# Designing a minibinder against CcmA

The target is the integral membrane protein CcmA, involved in cell shape determination, from the Parcubacteria group.

Target sequence: MFKEEKDKGFSKVETIIGPSVKVEGDFFGQGDIIVQGVVLGNLKTKGHLEVGAEARITADVEAGSANIAGEISGNLTINENLDLSSTAKIKGDIMVNVLSVEKGAQINGKISMDKNAAEKNKALNPKADSEKMN

Starting binder: EFLLQAILDLAQKYGAPDIYINQEDDNIYLLLRFKSYENMKKFIKEVKEYYEKYSKEEYDMDVEDYYEDGYYYVEIYLKEKEEQNQ

Predicted starting complex, target first:
């Protein structure tokens, strides 16, 4: 399956949130999810998450893998690969095994590229640099 | 040719899996930390080598490091340059 018009055969896509749609809530799935509109809340799938360039997600997101071209405000936990397209804007923390970033993507927050780094020992805090100046 | 991806790859290679990034306009700030002084030095060396070979026409880069509370921190400041036709 590859999104466009419902492939009437072997589609893995369980959910498509179209560009004019706004949804709010907790969404749990096993298959692939395509978001082109607005999502608020929590978004979790074991499958692949594709986020279109005009999509806006304010949610904590968990996915098996993801390709992001839109805006996400919240924390991302991706099991395998996360690909950020040139239009992507991420505000929040990212936990992922493999991160690929296209030129132009914007990230503001902490990235953790080690599954075991989810352990919360010592926070990485940029404020220490400002105080060092003084 | 894409410096940010290279920094992320090198950070993972040398044992700095936690990276703080702040991007605003043409400015990118990165903060990394290492448990190993030697790995931090290798990281900084390879980032600077990549920058000089592939990225100096696209960015101004400043790299600083410091030690605090058992970790070696590296700060990388990047500022994008304007595209030039010449």
């Amino acid at each position: 399956m590859f999104k466009e018009e419902k492939d009437k055969g072997f589609s893995k896509v369980e959910t498509i949130i179209g560009p004019s749609v706004k949804v709010e809530g907790d969404f749990f799935g096993q298959g692939d999810i395509i978001v082109q509109g607005v999502v608020l809340g929590n978004l979790k799938t074991k499958g692949h998450l594709e986020v279109g360039a005009e999509a806006r997600i304010t949610a904590d997101v968990e996915a098996g893998s993801a390709n992001i071209a839109g805006e996400i405000s919240g924390n991302l936990t991706i099991n395998e690969n996360l690909d950020l397209s040139s239009t992507a804007k991420i505000k929040g923390d990212i936990m992922v095994n493999v991160l690929s970033v296209e030129k132009g993507a914007q990230i503001n927050g902490k990235i953790s590229m080690d599954k075991n780094a989810a352990e919360k020992n010592k926070a990485l805090n940029p404020k220490a640099d400002s105080e060092k100046m003084n | 040719e894409f410096l940010l991806q290279a920094i992320l790859d090198l950070a993972q290679k040398y044992g700095a899996p936690d990276i703080y990034i702040n991007q605003e306009d043409d400015n990118i700030y990165l903060l990394l930390r290492f448990k190993s002084y030697e790995n931090m030095k290798k990281f900084i060396k390879e980032v600077k080598e990549y920058y000089e070979k592939y990225s100096k026409e696209e960015y101004d880069m400043d790299v600083e490091d410091y030690y605090e509370d058992g970790y070696y921190y590296v700060e990388i400041y990047l500022k994008e340059k304007e595209e030039q036709n010449q």

All structures and binding outcomes here are computed predictions, not measurements.

## The binder's first strand and its neighbours

Does D18Y+I21V+L31I leave the starting binder's affinity intact? No, predicted affinity drops sharply, so the start remains our reference. Binder Y18 trades a hydrogen bond to target S112 for one to D114, and V21 keeps the isoleucine's contacts. Binder positions 31 and 73 both lose target L124. Either disturbance could be costly.

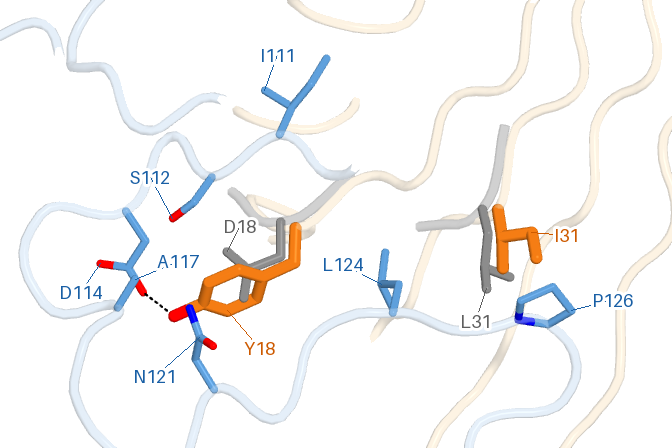
D18Y+L31I near target S112, D114, L124 and P126, with old side chains gray, new ones orange and target residues blue. In every panel, a dashed line is a polar contact in that particular model; the text follows the consensus of the predictions, so the two can differ.

Does Q5N+I19F damage binding? It does; modelled binding suffers badly. The shorter binder N5 still hydrogen-bonds to the target backbone at V101, but no longer at L99. Binder F19 adds contact with target I111 and M113, though its ring may be too bulky there.

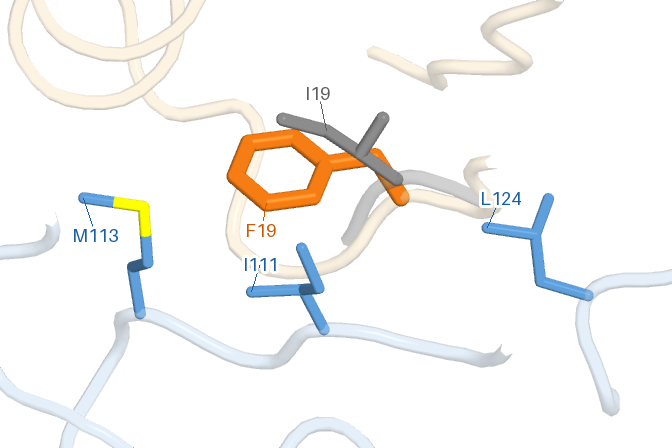
I19F with target I111, M113 and L124.

Would F2M+P17I+Q23N bind any differently from the reference? Yes, far more weakly in the prediction. Binder M2 lets go of target V101 through K103, while I17 and N23 lose the hydrogen bonds their backbones made to target M113 and N108, respectively. The strand pairing seems to loosen at both ends.

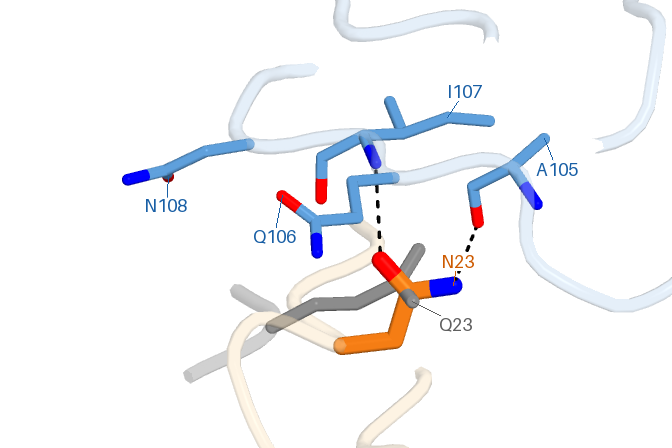
Q23N beside target A105 through N108.

Does I19V+Q23M leave affinity unchanged? No, predicted affinity actually increases, and this variant becomes the reference. Binder V19 preserves the backbone bond to target I111. Binder M23 gives up hydrogen bonds to the target's A105 and I107 backbone but still meets Q106 and N108. With nothing added, the contacts do not explain the gain.

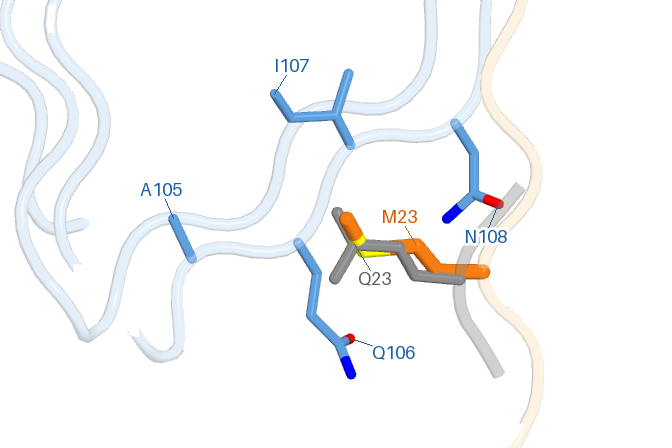
Q23M beside target A105 through N108.

Does M23T+E58Y harm binding? It does; predicted binding suffers. Binder T23 gains hydrogen bonds to target I107, but neighbouring N22 loses its bond to target N108. The uncharged binder Y58 cannot keep the salt bridge to target K103, a plausible cost.

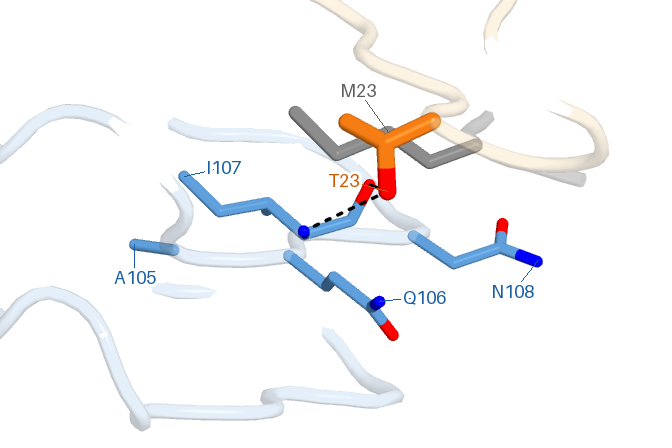
M23T beside target A105 through N108.

## The binder's first helix and nearby positions

Would Q5L+P17G+E75D change how the binder holds the target? Yes, it is expected to bind much more weakly. Binder L5 has no amide to hydrogen-bond with the target backbone at L99 and V101. Binder G17 keeps its backbone bond to target M113 but lacks the ring that rested against M113 and D114. Binder D75 is clear of the like charge on target D129, apparently too little compensation.

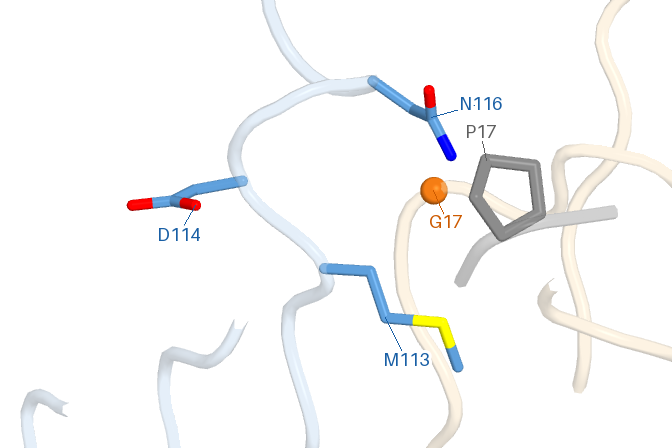
P17G near target M113, D114 and N116.

Is affinity preserved with L8Y+Y29F? No, computed affinity falls steeply. Binder Y8 hydrogen-bonds to the backbone of target M113 while binder Q12 loses its own bond there, suggesting that the larger ring displaces its neighbours. Binder P17 also loses packing, and F29 leaves target P126.

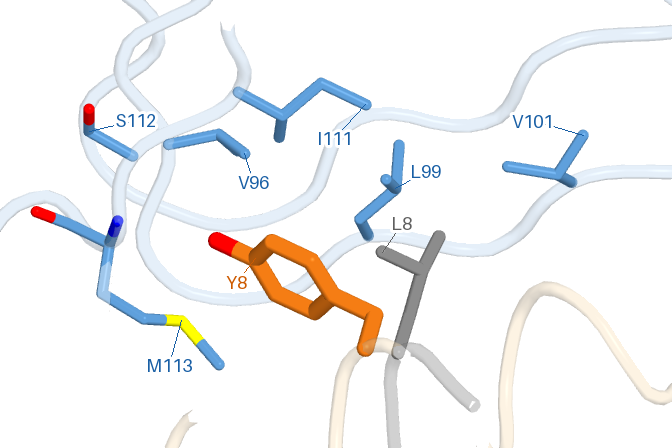
L8Y among target L99, V101, I111 and M113.

Does A11P+Y20F+E75K impair binding? It does, severely, in the model. Binder P11 touches target M113, but proline may distort the helix, and adjacent Q12 loses its bond to the target's N97 backbone. Binder F20 also loses target L124 and P126, while binder K75 finds no lasting partner.

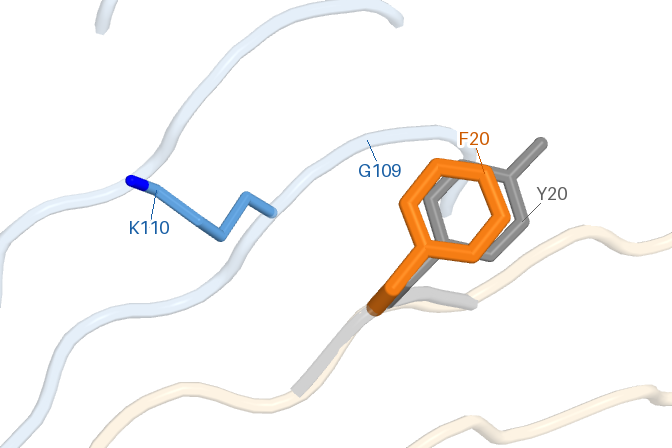
Y20F near target G109 and K110, with the old binder overlaid on the new pose.

## The binder's sheet and the target's trailing loop

Would I21E+R33A bind differently from the reference? Yes, the prediction is far weaker. Binder E21 loses target I111 and puts a charge beside the hydrophobic I107, probably a poor match. Binder A33 is too short to reproduce arginine's bond to the target's K122 backbone and only grazes L124.

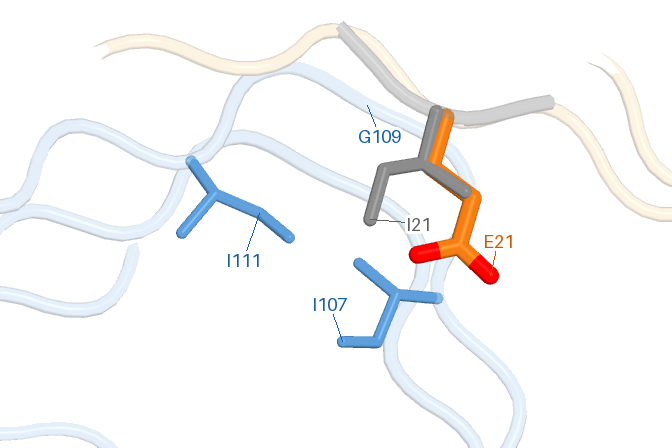
I21E with target I107, G109 and I111.

Does P17D+L31N damage binding? It does; predicted binding suffers greatly. Binder D17 loses the backbone bond to target M113, and the polar N31 abandons target L124 and N125. The binder shifts, and its Y20 leaves the same loop, so neither mutation can be blamed alone.

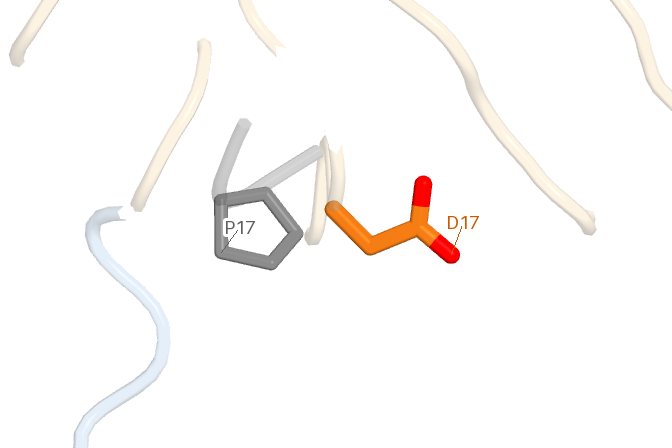
P17D, with the old binder overlaid on the new pose and no target residue close enough to draw.

Does F2T+I21V+N22Q leave affinity where it was? No, modelled affinity rises, making this variant the reference. Binder V21 keeps its hydrophobic contact with target I107 and I111 and its backbone bond to G109. Binder T2 retains only target K103, Q22 loses a hydrogen bond to target N108, and D18 settles against target S112. These changes offer no clear reason for the gain, but they suggest that I21V alone did not sink the first variant.

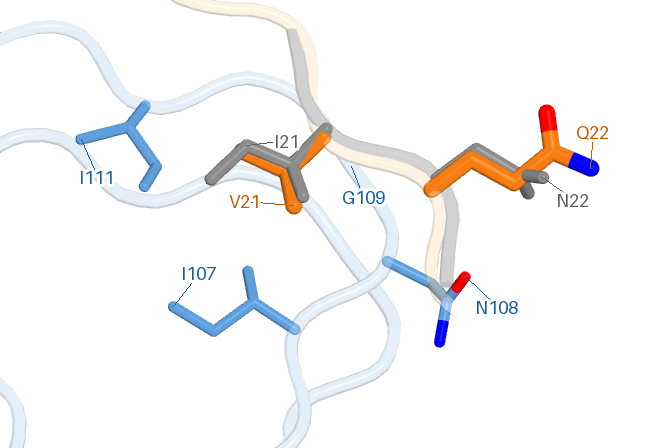
I21V+N22Q with target I107, N108, G109 and I111.

## The binder's outer positions and strand edge

Does N27T+Y37K harm binding? It doesn't; predicted binding is stable, and the reference stays. Neither binder position holds the target before or after, which probably explains the tolerance.

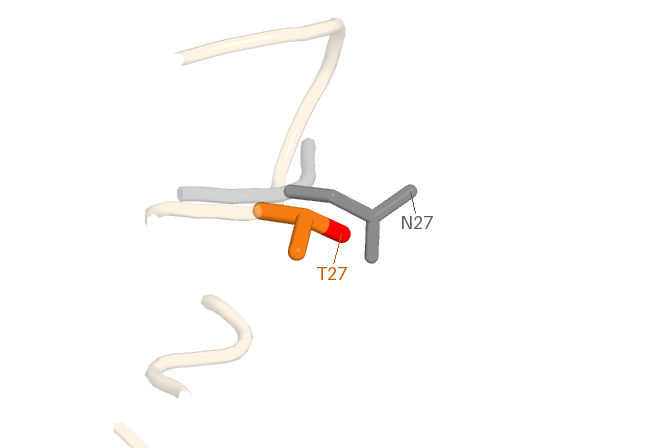
N27T, with no target residue near enough to show.

Would Y20D+Y67F+E75D bind any differently? No, essentially no differently in the model. Binder D20 loses the ring's contacts with target L124 and P126 and merely brushes G109 and K110, and the pose moves. Binder positions 67 and 75 stay off the target. The tyrosine at 20 thus looks dispensable here.

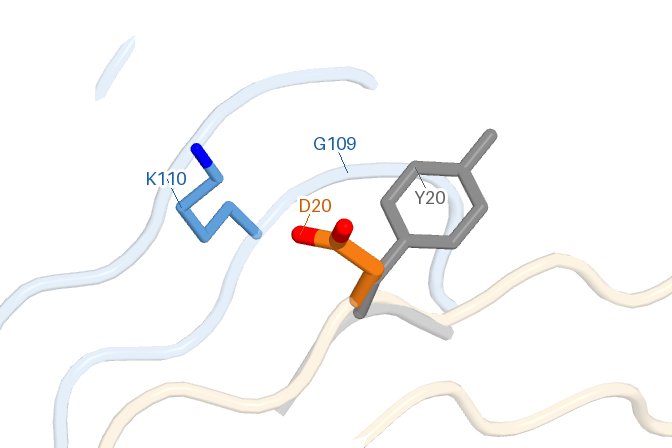
Y20D near target G109 and K110, with the old binder overlaid on the new pose.

Does P17L+Y20D leave affinity intact? Yes, predicted affinity is about the same. Besides shedding the tyrosine's contacts, the binder shifts and loses the hydrogen bonds from its positions 17 and 18 to target M113 and S112. Binder D18 now lies against target K110, but the contacts do not show why so much loss is tolerated.

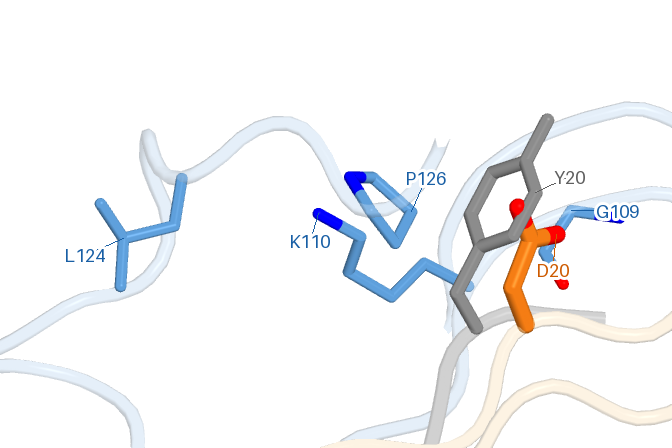
Y20D with target G109, K110, L124 and P126.

Does D25G+Y67F impair binding? It doesn't; computed binding holds steady. Neither binder residue engages the target, and the interface contacts are unchanged.

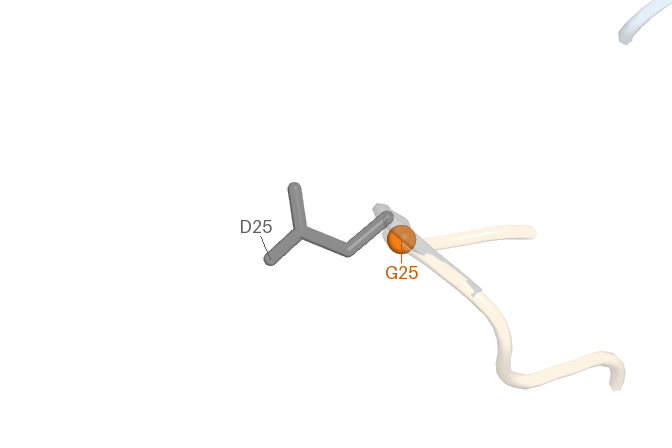
D25G, with no target residue within drawing range.

Would P17L+V63I+Y67F bind differently from the reference? No, the prediction hardly changes. Binder L17 again loses target M113 as the pose shifts, and binder D18 again swaps target S112 for K110. Binder positions 63 and 67 make no lasting contact. This altered arrangement may be about as good as the reference's.

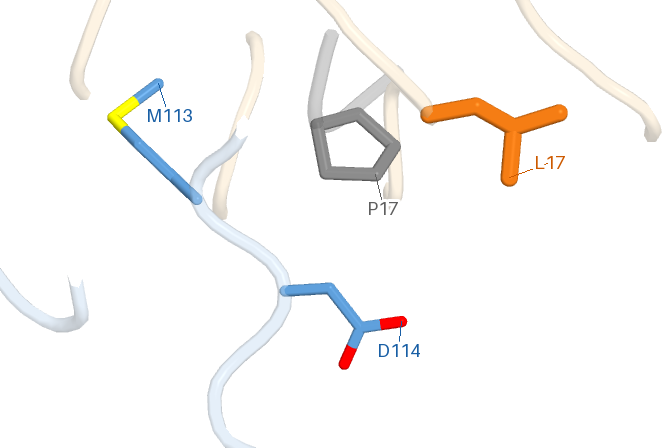
P17L near target M113 and D114.

Is affinity preserved with E64D+Q84A? Yes, modelled affinity is intact. Both binder positions lack a stable target partner. Elsewhere, binder Y77 picks up target M133 and binder D18 eases off target S112, with no evident net effect.

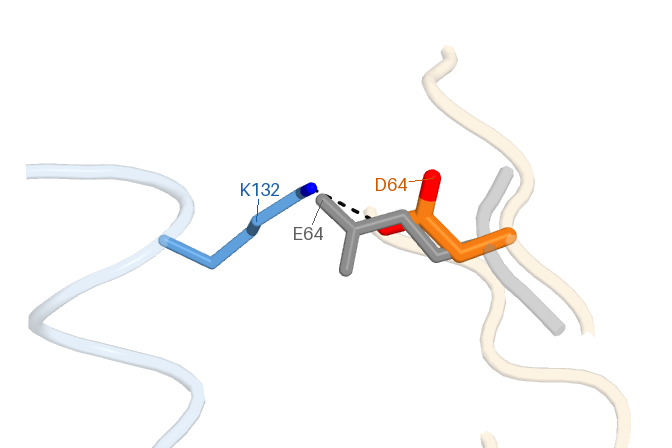
E64D near target K132.

Does P17F+R33H damage binding? It does; predicted binding suffers. The pose shifts, binder F17 loses target M113 and D114, and binder H33 loses target K122 and L124. A new salt bridge from binder E80 to target K103 does not make up the difference. Since variants with leucine at 17 tolerate losing M113, the missing arginine is a reasonable suspect, though phenylalanine's bulk could contribute.

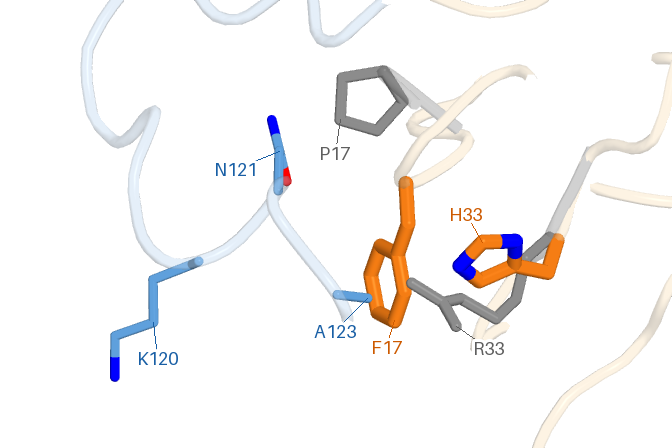
P17F+R33H near target K120, N121 and A123, with the old binder overlaid on the new pose.

## The whole interface

The best design carries F2T+I19V+I21V+N22Q+Q23M and is predicted to bind far better than the start, with a confidently modelled interface.

Final binder: ETLLQAILDLAQKYGAPDVYVQMEDDNIYLLLRFKSYENMKKFIKEVKEYYEKYSKEEYDMDVEDYYEDGYYYVEIYLKEKEEQNQ

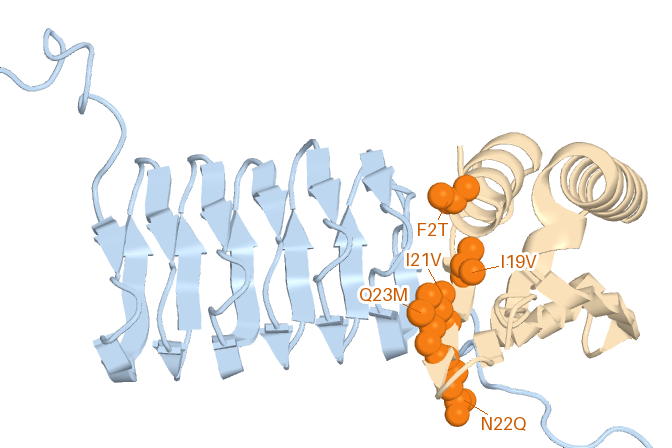
The final complex, with the target pale blue, the binder pale orange and side chains that differ from the start as orange spheres.

What does this target want from a binder? The predictions favor a strand whose positions 19 and 21 pair with the target backbone at I111 and G109. Compact, hydrophobic valines suit both, with methionine at binder position 23 against target Q106. Because mutations arrive in groups, these individual preferences are inferences.

On one side of that strand, the predictions favor binder Q5 and Q12, whose long amide side chains reach the target backbone, and L8 against target I111 and M113. On the other, they favor the hydrophobic binder L31 against target L124 and P126, and R33 reaching the target's K122 backbone. The acidic binder residues E58 and D69 pair with target K103 and K122.

Binder position 20 and the outer positions tried appear tolerant, and position 17 accepts proline or leucine. The predictions argue against aromatic rings at binder positions 8, 18 and 19, a negative charge at 21, proline in the first helix, and shorter replacements at 5 and 33.